Mutations in a minibinder against a Pseudobacteriovorax antillogorgiicola helix-turn-helix protein

The target was a helix-turn-helix protein from Pseudobacteriovorax antillogorgiicola.

Target sequence: MLEIRNQASICFWGTMNDISNQENLIRKNTIGQLIESHRRKNGITQKYLSESLGYASNQIVSNWERGLSQPPVDLLPKLATILKIDRNTLFDVIMDCQHGILELKKRRIKIALQ

Starting minibinder: DKAKLIEELIDKIMLKMDEAAKRYFSHFQQNGGDDDDDDDDDDDDDYEQGSKLWRMMDKFERKFDLILAAALA

This is the structural model for those sequences.
């Protein structure tokens, strides 16, 4: 049985076949990448960012950067302030993520109606 | 024709979301640093409007989930 050894192997393999995996990929390539790049640019750890947002551990930020979950919508302005993300860029990335997820859900509905 | 009606509803919902988000983002940009009004204590509308936009996006996602559930029924 072939075993996925790390997240880099998942990225190399490209598209996942599961709908939830497709949503995770969309989040990773939009909001996740934005968070990780700006966090690294500012030289702060996932743990520091998590604690600044009021969380007990770095796992939540790690999940956001990997696309396994997304920041609560109410936290996005605070996240932009801490990470010094340009507001236009933040809005564009949020809309790209939202449009991607809704297009995926629209496709599921169209298939279910067939 | 049920499928056609639902597709039209989905397209309309997506257009409304895009319109509302663009309007709200334009408003958010105008208010983002120029409201130095000291008496905005009686009205925290700028922060509430920001939360309202983000909550609106979540509500649109939930609408799609409900439509999918109805389509699968």
């Amino acid at each position: 049985m072939l075993e996925i050894r790390n997240q880099a192997s998942i990225c190399f393999w490209g598209t996942m076949n599961d709908i939830s995996n497709q949503e995770n990929l969309i989040r990773k390539n939009t909001i996740g990448q934005l968070i990780e790049s700006h966090r690294r640019k500012n030289g702060i750890t996932q743990k520091y960012l998590s604690e600044s947002l009021g969380y007990a551990s770095n796992q939540i930020v790690s999940n956001w950067e990997r696309g396994l979950s997304q920041p609560p919508v109410d936290l996005l302005p605070k996240l932009a302030t801490i990470l010094k993300i340009d507001r236009n860029t933040l809005f564009d990335v949020i809309m790209d993520c939202q449009h991607g997820i809704l297009e995926l859900k629209k496709r599921r509905i169209k298939i279910a109606l067939q | 024709d049920k499928a056609k009606l639902i597709e039209e509803l989905i397209d309309k919902i997506m257009l409304k979301m895009d319109e509302a988000a663009k309007r709200y983002f334009s408003h958010f940009q105008q208010n983002g640093g120029d409201d130095d009004d000291d008496d905005d204590d009686d009205d925290d509308d700028d922060y509430e409007q920001g939360s309202k936009l983000w909550r609106m996006m979540d509500k649109f996602e939930r609408k799609f989930d409900l439509i999918l559930a109805a389509a699968l029924a």

All structures and binding changes described here were predicted by computation, not observed in experiments.

The first candidate, E7D+D65Q, had lower predicted affinity than the starting design, which remained the incumbent. Binder E7 had packed against target K110, and binder D65 had formed a salt bridge with target K105. Aspartate shortens the first side chain and glutamine removes the charge of the second, so either could have loosened the hold on these lysines. The model could not place the candidate reliably, leaving the cause uncertain.

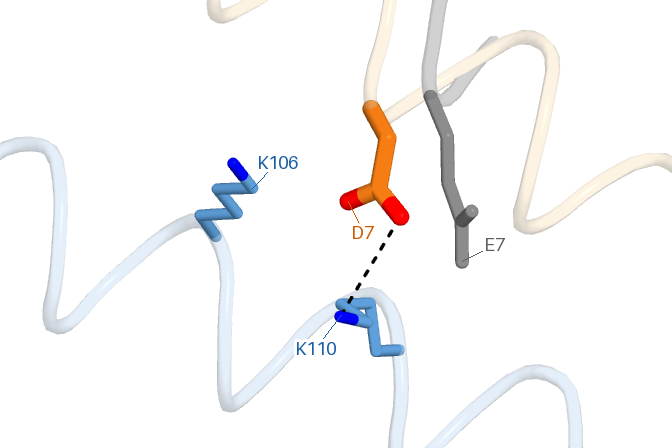
E7D near target K106 and K110, with the old side chain in gray, the new one in orange and target residues in blue. Dashes in these pictures mark polar contacts in a single prediction; the text follows the consensus of the predictions, so the two can differ.

I6V+F25L+F64Y was predicted to impair binding. In the incumbent, I6 lay against target L113, F25 against target R87, N88 and F91, and F64 against target L102, K105 and K106. The mutations shrank two hydrophobic side chains and added a hydroxyl to the third, but no dependable structure emerged to show which mattered.

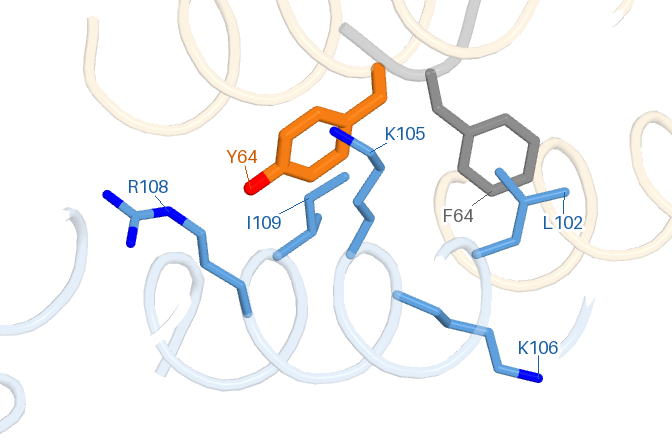
F64Y with target L102, K105, K106, R108 and I109.

With F25Y+E61D, predicted affinity was essentially unchanged, and the incumbent stayed. Y25 kept the packing on target N88 and F91, left R87 and gained a hydrogen bond to target D92. The shorter D61 gave up glutamate's hydrogen bond and packing with target Q98 for a salt bridge with target K105. These exchanges may have roughly cancelled.

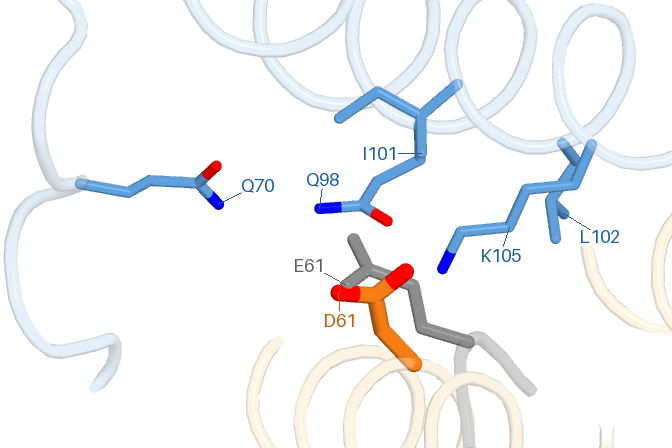
E61D with target Q98, I101, L102 and K105.

E61H alone made no appreciable difference to predicted binding and was not kept. Histidine preserved the hydrogen bond to target Q98, added one to K105 and packed on target I101 and L102, while binder M57 lost contact with target I94. The ring fitted this partly polar, partly hydrophobic site, but its extra contacts brought no clear advantage.

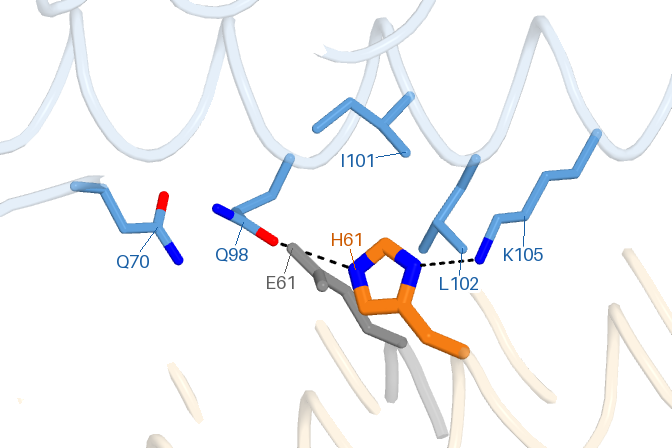
E61H among target Q98, I101, L102 and K105.

F25K was predicted to stabilize the complex and became the incumbent. Lysine left target R87 and N88 but still packed on F91, and it formed a salt bridge with target D92. Binder Y24 and F28 also came against F91. Lysine probably suited the site because its aliphatic stem could cover the aromatic ring while its charged tip reached the neighboring acid.

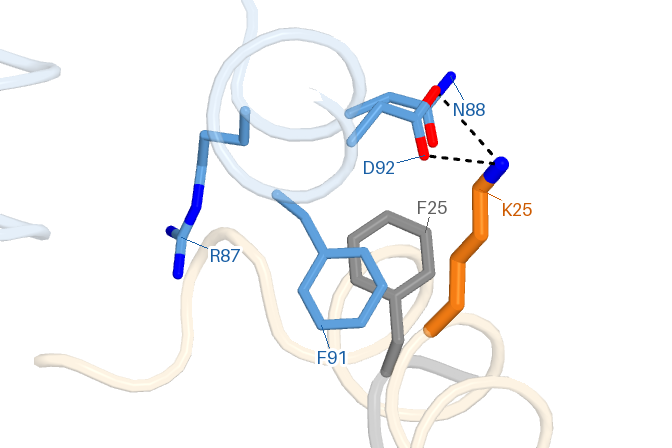
F25K beside target R87, N88, F91 and D92.

For I10A+M17F+F64L, predicted affinity was higher, and all three mutations were carried forward. F17 took over methionine's contacts with target M95, Q98, H99 and L102, while L64 kept those of phenylalanine with target L102, K105 and I109. A10 still touched target K106 but no longer I109. Elsewhere, binder L53 gained packing on target M95 and binder F60 on target L102. The redistributed bulk may have seated both binder helices better, though no single mutation could be credited.

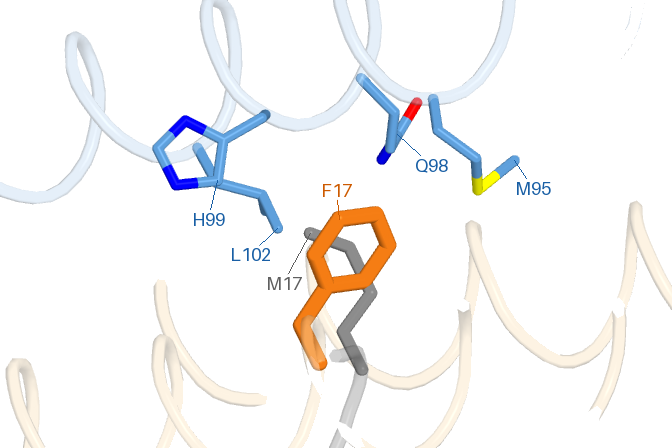
M17F against target M95, Q98, H99 and L102.

F17I+F60Y was predicted to destabilize the complex relative to this new incumbent. I17 only grazed target M95 and L102, where phenylalanine had also covered Q98 and H99. Y60 lost the contact that F60 had made with L102 and found no lasting replacement. Thinner hydrophobic coverage of the middle of the target helix was the likely cost.

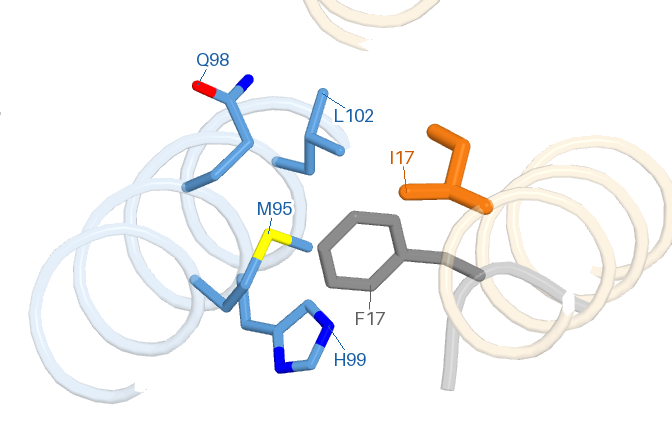
F17I with target M95, Q98, H99 and L102.

The candidate M57P+F60M had lower predicted affinity. M60 still packed on target L102, but P57 retained only the packing on target Q98, losing methionine's contact with M95 and the backbone hydrogen bond to Q98. Binder E61 also lost its hydrogen bond to Q98. Proline lacks a backbone NH and tends to distort helices, which made it the more plausible cause.

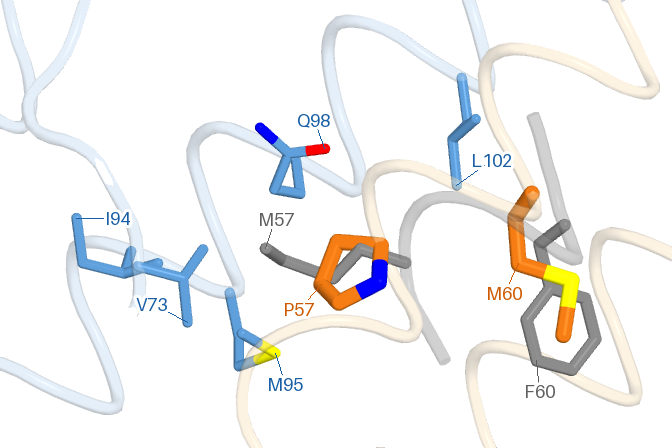
M57P and F60M near target V73, I94, M95, Q98 and L102.

K25N+E61S was predicted to impair binding severely. Neutral N25 still touched target F91 but lacked the salt bridge to D92, and binder Y24 came off F91. S61 made a hydrogen bond to target K105, in place of glutamate's bond to Q98 and its packing on Q98, L102 and K105. Both replacements seemed too short to do the work of the originals, though their shares of the loss were unknown.

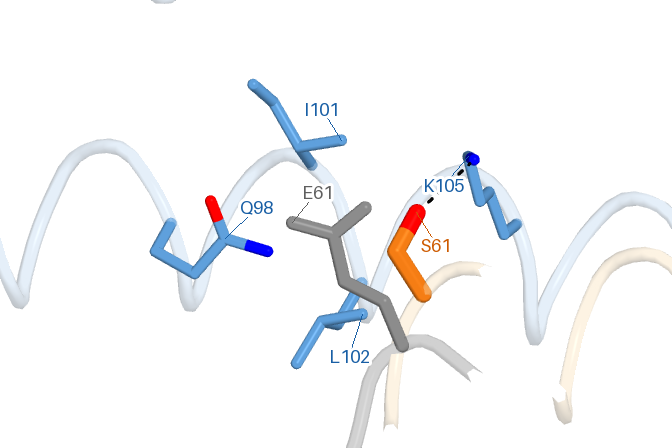
E61S with target Q98, I101, L102 and K105.

M14R by itself gave much lower predicted affinity. Arginine formed a salt bridge with target E103 but abandoned methionine's packing on H99, L102 and E103. On the other binder helix, E61 and L64 also lost contact with target L102. The position apparently needed hydrophobic packing, for which an exposed ion pair was a poor substitute.

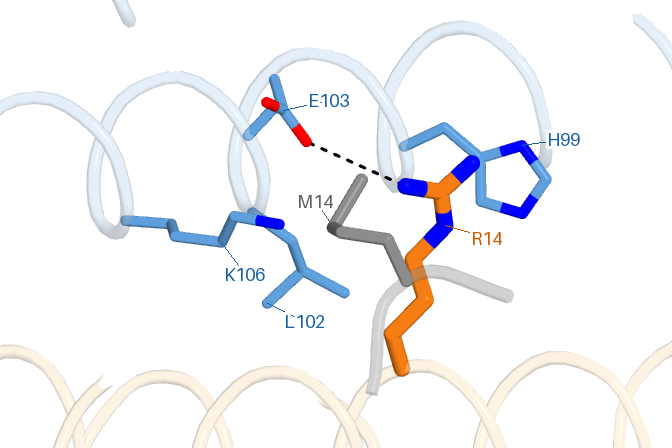
M14R near target H99, L102, E103 and K106.

F17G+A71F was predicted to destabilize the complex greatly, and its binding arrangement could not be established. Glycine removed the ring that had covered target M95, Q98, H99 and L102, and it is also a poor helix former. Phenylalanine added bulk where the small A71 had met target L113. A central cavity, crowding at the edge or both could have been responsible.

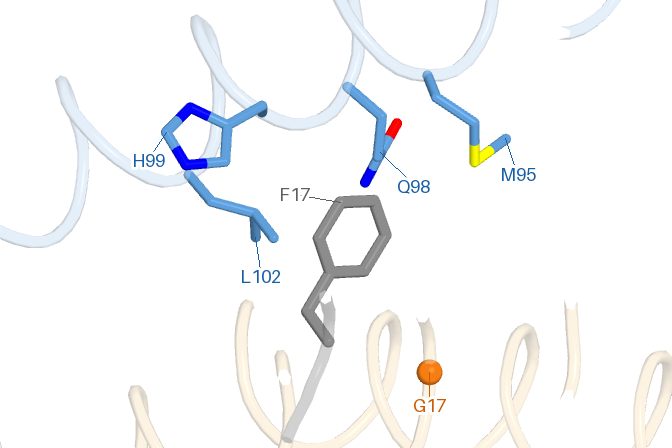
F17G, laid onto the incumbent's pose, with target M95, Q98, H99 and L102.

N31I+D65E+L68S lowered predicted affinity. Binder position 31 had no persistent target contact with either residue, and E65 preserved the salt bridge to target K105. The visible loss was around S68, which touched target I109 but no longer R108, while binder L64 slipped off I109. This pointed to the loss of leucine's hydrophobic bulk, although that mutation was not tested alone.

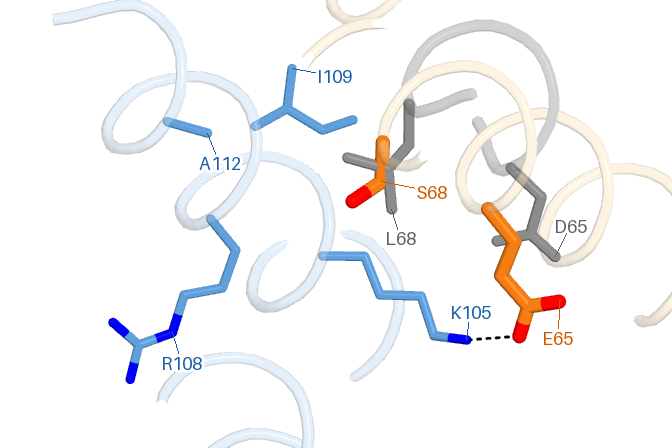
L68S and D65E with target K105, R108, I109 and A112.

With A10R+F17N+L72F, predicted affinity fell sharply, and the model found no trustworthy placement. R10 introduced a positive charge where alanine had packed on target K106, N17 put a small polar group in place of the central ring, and F72 enlarged the residue facing target A112. Charge repulsion and lost packing were both plausible but could not be separated.

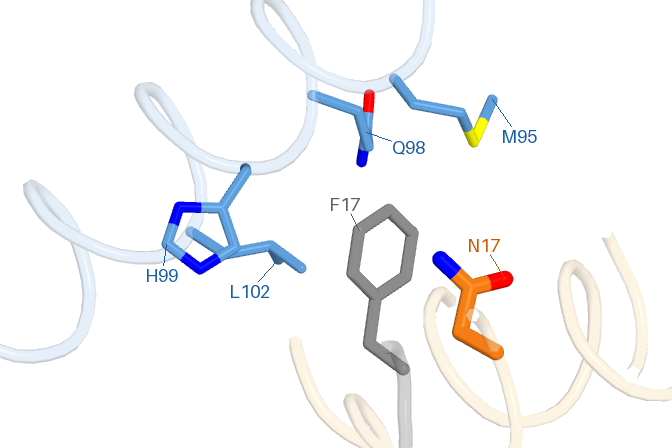
F17N, superimposed on the incumbent's pose, with target M95, Q98, H99 and L102.

The single mutation E61Y was predicted to impair binding. Tyrosine hydrogen-bonded to both the side chain and backbone of target Q98 and added I101 to the packing on L102 and K105. However, binder M57 lost its contacts with Q98, binder L64 left L102, and binder D65 ended up near the like-charged target E23. The large ring may have made its own contacts at its neighbors' expense.

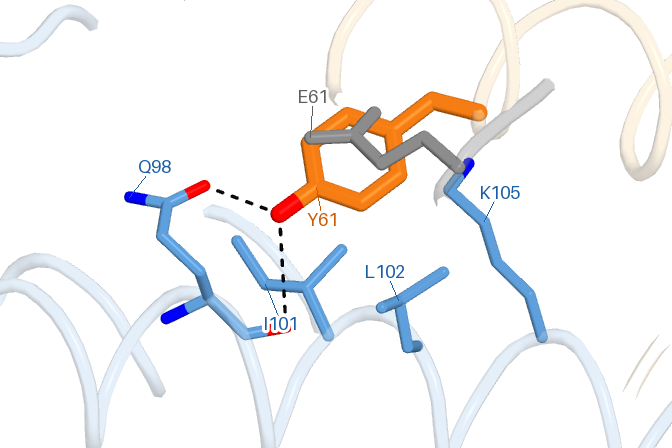
E61Y among target Q98, I101, L102 and K105.

L53E was predicted to destabilize the complex substantially. Leucine had packed on target F91 and M95, whereas glutamate held no stable contact with the target. Binder M57 also came away from target Q98, and binder F60 from target L102. A carboxylate is costly to bury against nonpolar side chains, and its withdrawal probably disturbed the packing along this binder helix.

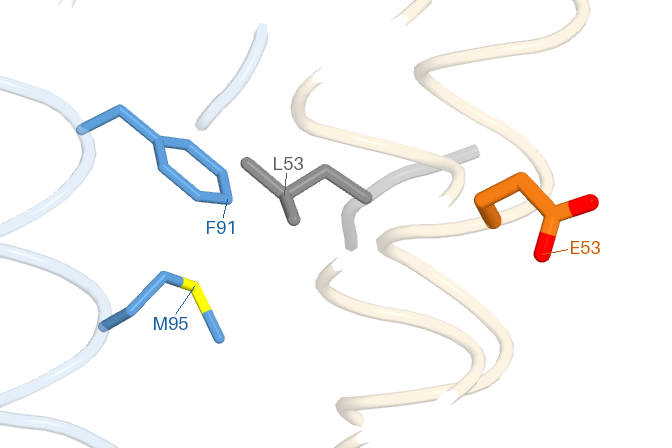
L53E beside target F91 and M95.

M14I+E61H raised predicted affinity and replaced the incumbent. I14 kept methionine's packing on target L102 and E103 and exchanged H99 for K106. H61 again hydrogen-bonded to target Q98 and K105 and packed on I101 and L102, while binder M57 lost its backbone hydrogen bond to Q98. Since E61H alone had been neutral in the starting design, the gain may have come from isoleucine's compact hydrophobic fit, from the pairing, or from histidine's altered surroundings.

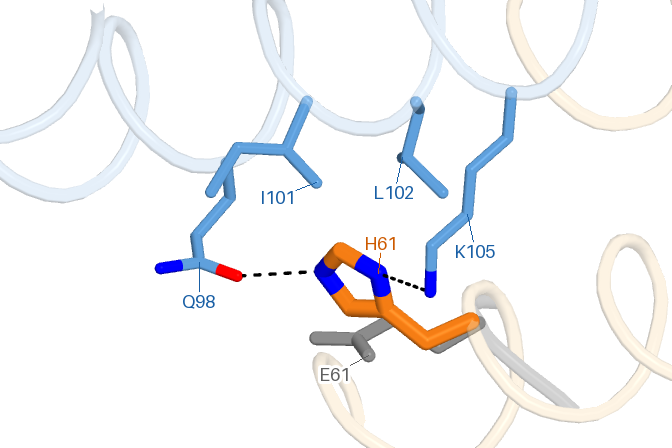
E61H with target Q98, I101, L102 and K105.

Q29S+W54K was predicted to improve binding, and both mutations were adopted. S29 made a hydrogen bond to target N88, against which glutamine had only packed in the incumbent. K54 touched target V73 just as tryptophan had, suggesting that a large aromatic was unnecessary there. The new hydrogen bond may have helped, but these small contact changes did not fully explain the result.

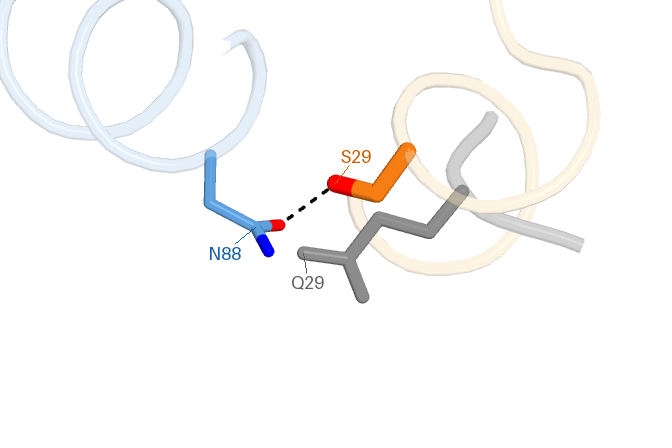
Q29S beside target N88, with the previous binder laid onto the new pose.

D18I+A21R+M57L left predicted affinity about level, so the incumbent was retained. R21 kept alanine's packing on target M95 and added salt bridges to target D92 and D96, along with a hydrogen bond to the D92 backbone. I18 replaced a hydrogen bond to target H99 with packing, and L57 kept target M95 and Q98 but lost V73. Binder I14 also left target K106, and binder K25 left target N88. These losses may have offset the new ion pairs.

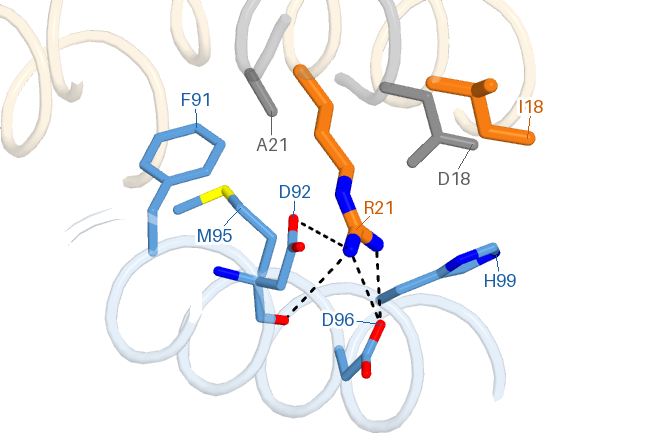
A21R and D18I near target F91, D92, M95, D96 and H99.

For F17W+D18A+L53I, predicted affinity was lower. W17 met the same target residues as phenylalanine: M95, Q98, H99 and L102. A18, however, lost the hydrogen bond to H99, and I53 kept only target V73, giving up leucine's packing on F91 and M95. Those losses offered a likely explanation and left tryptophan's own effect unresolved.

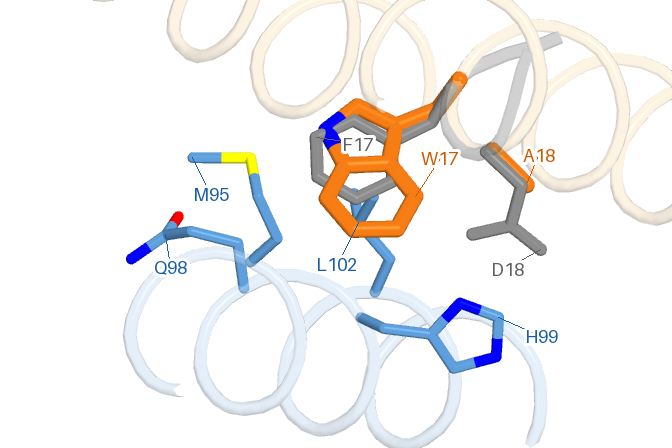
F17W and D18A with target M95, Q98, H99 and L102.

The best design overall was the starting binder with I10A+M14I+M17F+F25K+Q29S+W54K+E61H+F64L. Its predicted affinity was much higher than at the start, and its interface was modelled with confidence.

Final sequence: DKAKLIEELADKIILKFDEAAKRYKSHFSQNGGDDDDDDDDDDDDDYEQGSKLKRMMDKFHRKLDLILAAALA

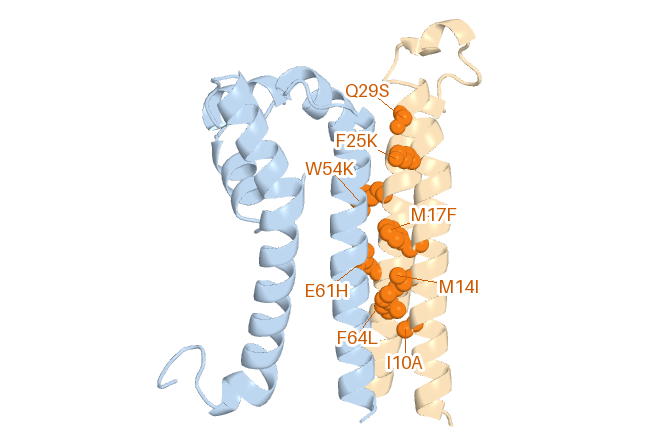
The final complex, with the target in pale blue, the binder in pale orange and side chains that differed from the start as orange spheres.

The predictions favored two binder helices covering the target's hydrophobic stripe from F91 through M95 and L102 to I109 and L113. The clearest single-mutation evidence supported hydrophobic residues at binder 14 and 53, where a charge was very costly, and lysine at binder 25, packing on target F91 while pairing with D92. Phenylalanine at binder 17 covered the center, and every candidate that replaced it fared worse, though always with other mutations present. Binder F60 and L64 on target L102, M57 on target M95 and L68 on target I109 continued the nonpolar face.

At binder 61, the predictions favored a medium-sized hydrogen-bonding residue, histidine or glutamate, over tyrosine. The best design also paired binder D11 with target K106, D18 with H99, S29 with N88 and D65 with K105, although these pairs were not tested individually. Combined mutations argued more tentatively against proline at binder 57, arginine at 10, serine at 68 and added bulk at 71 and 72. Overall, the predictions favored adding polar contacts where the hydrophobic packing survived, and avoiding those that displaced it.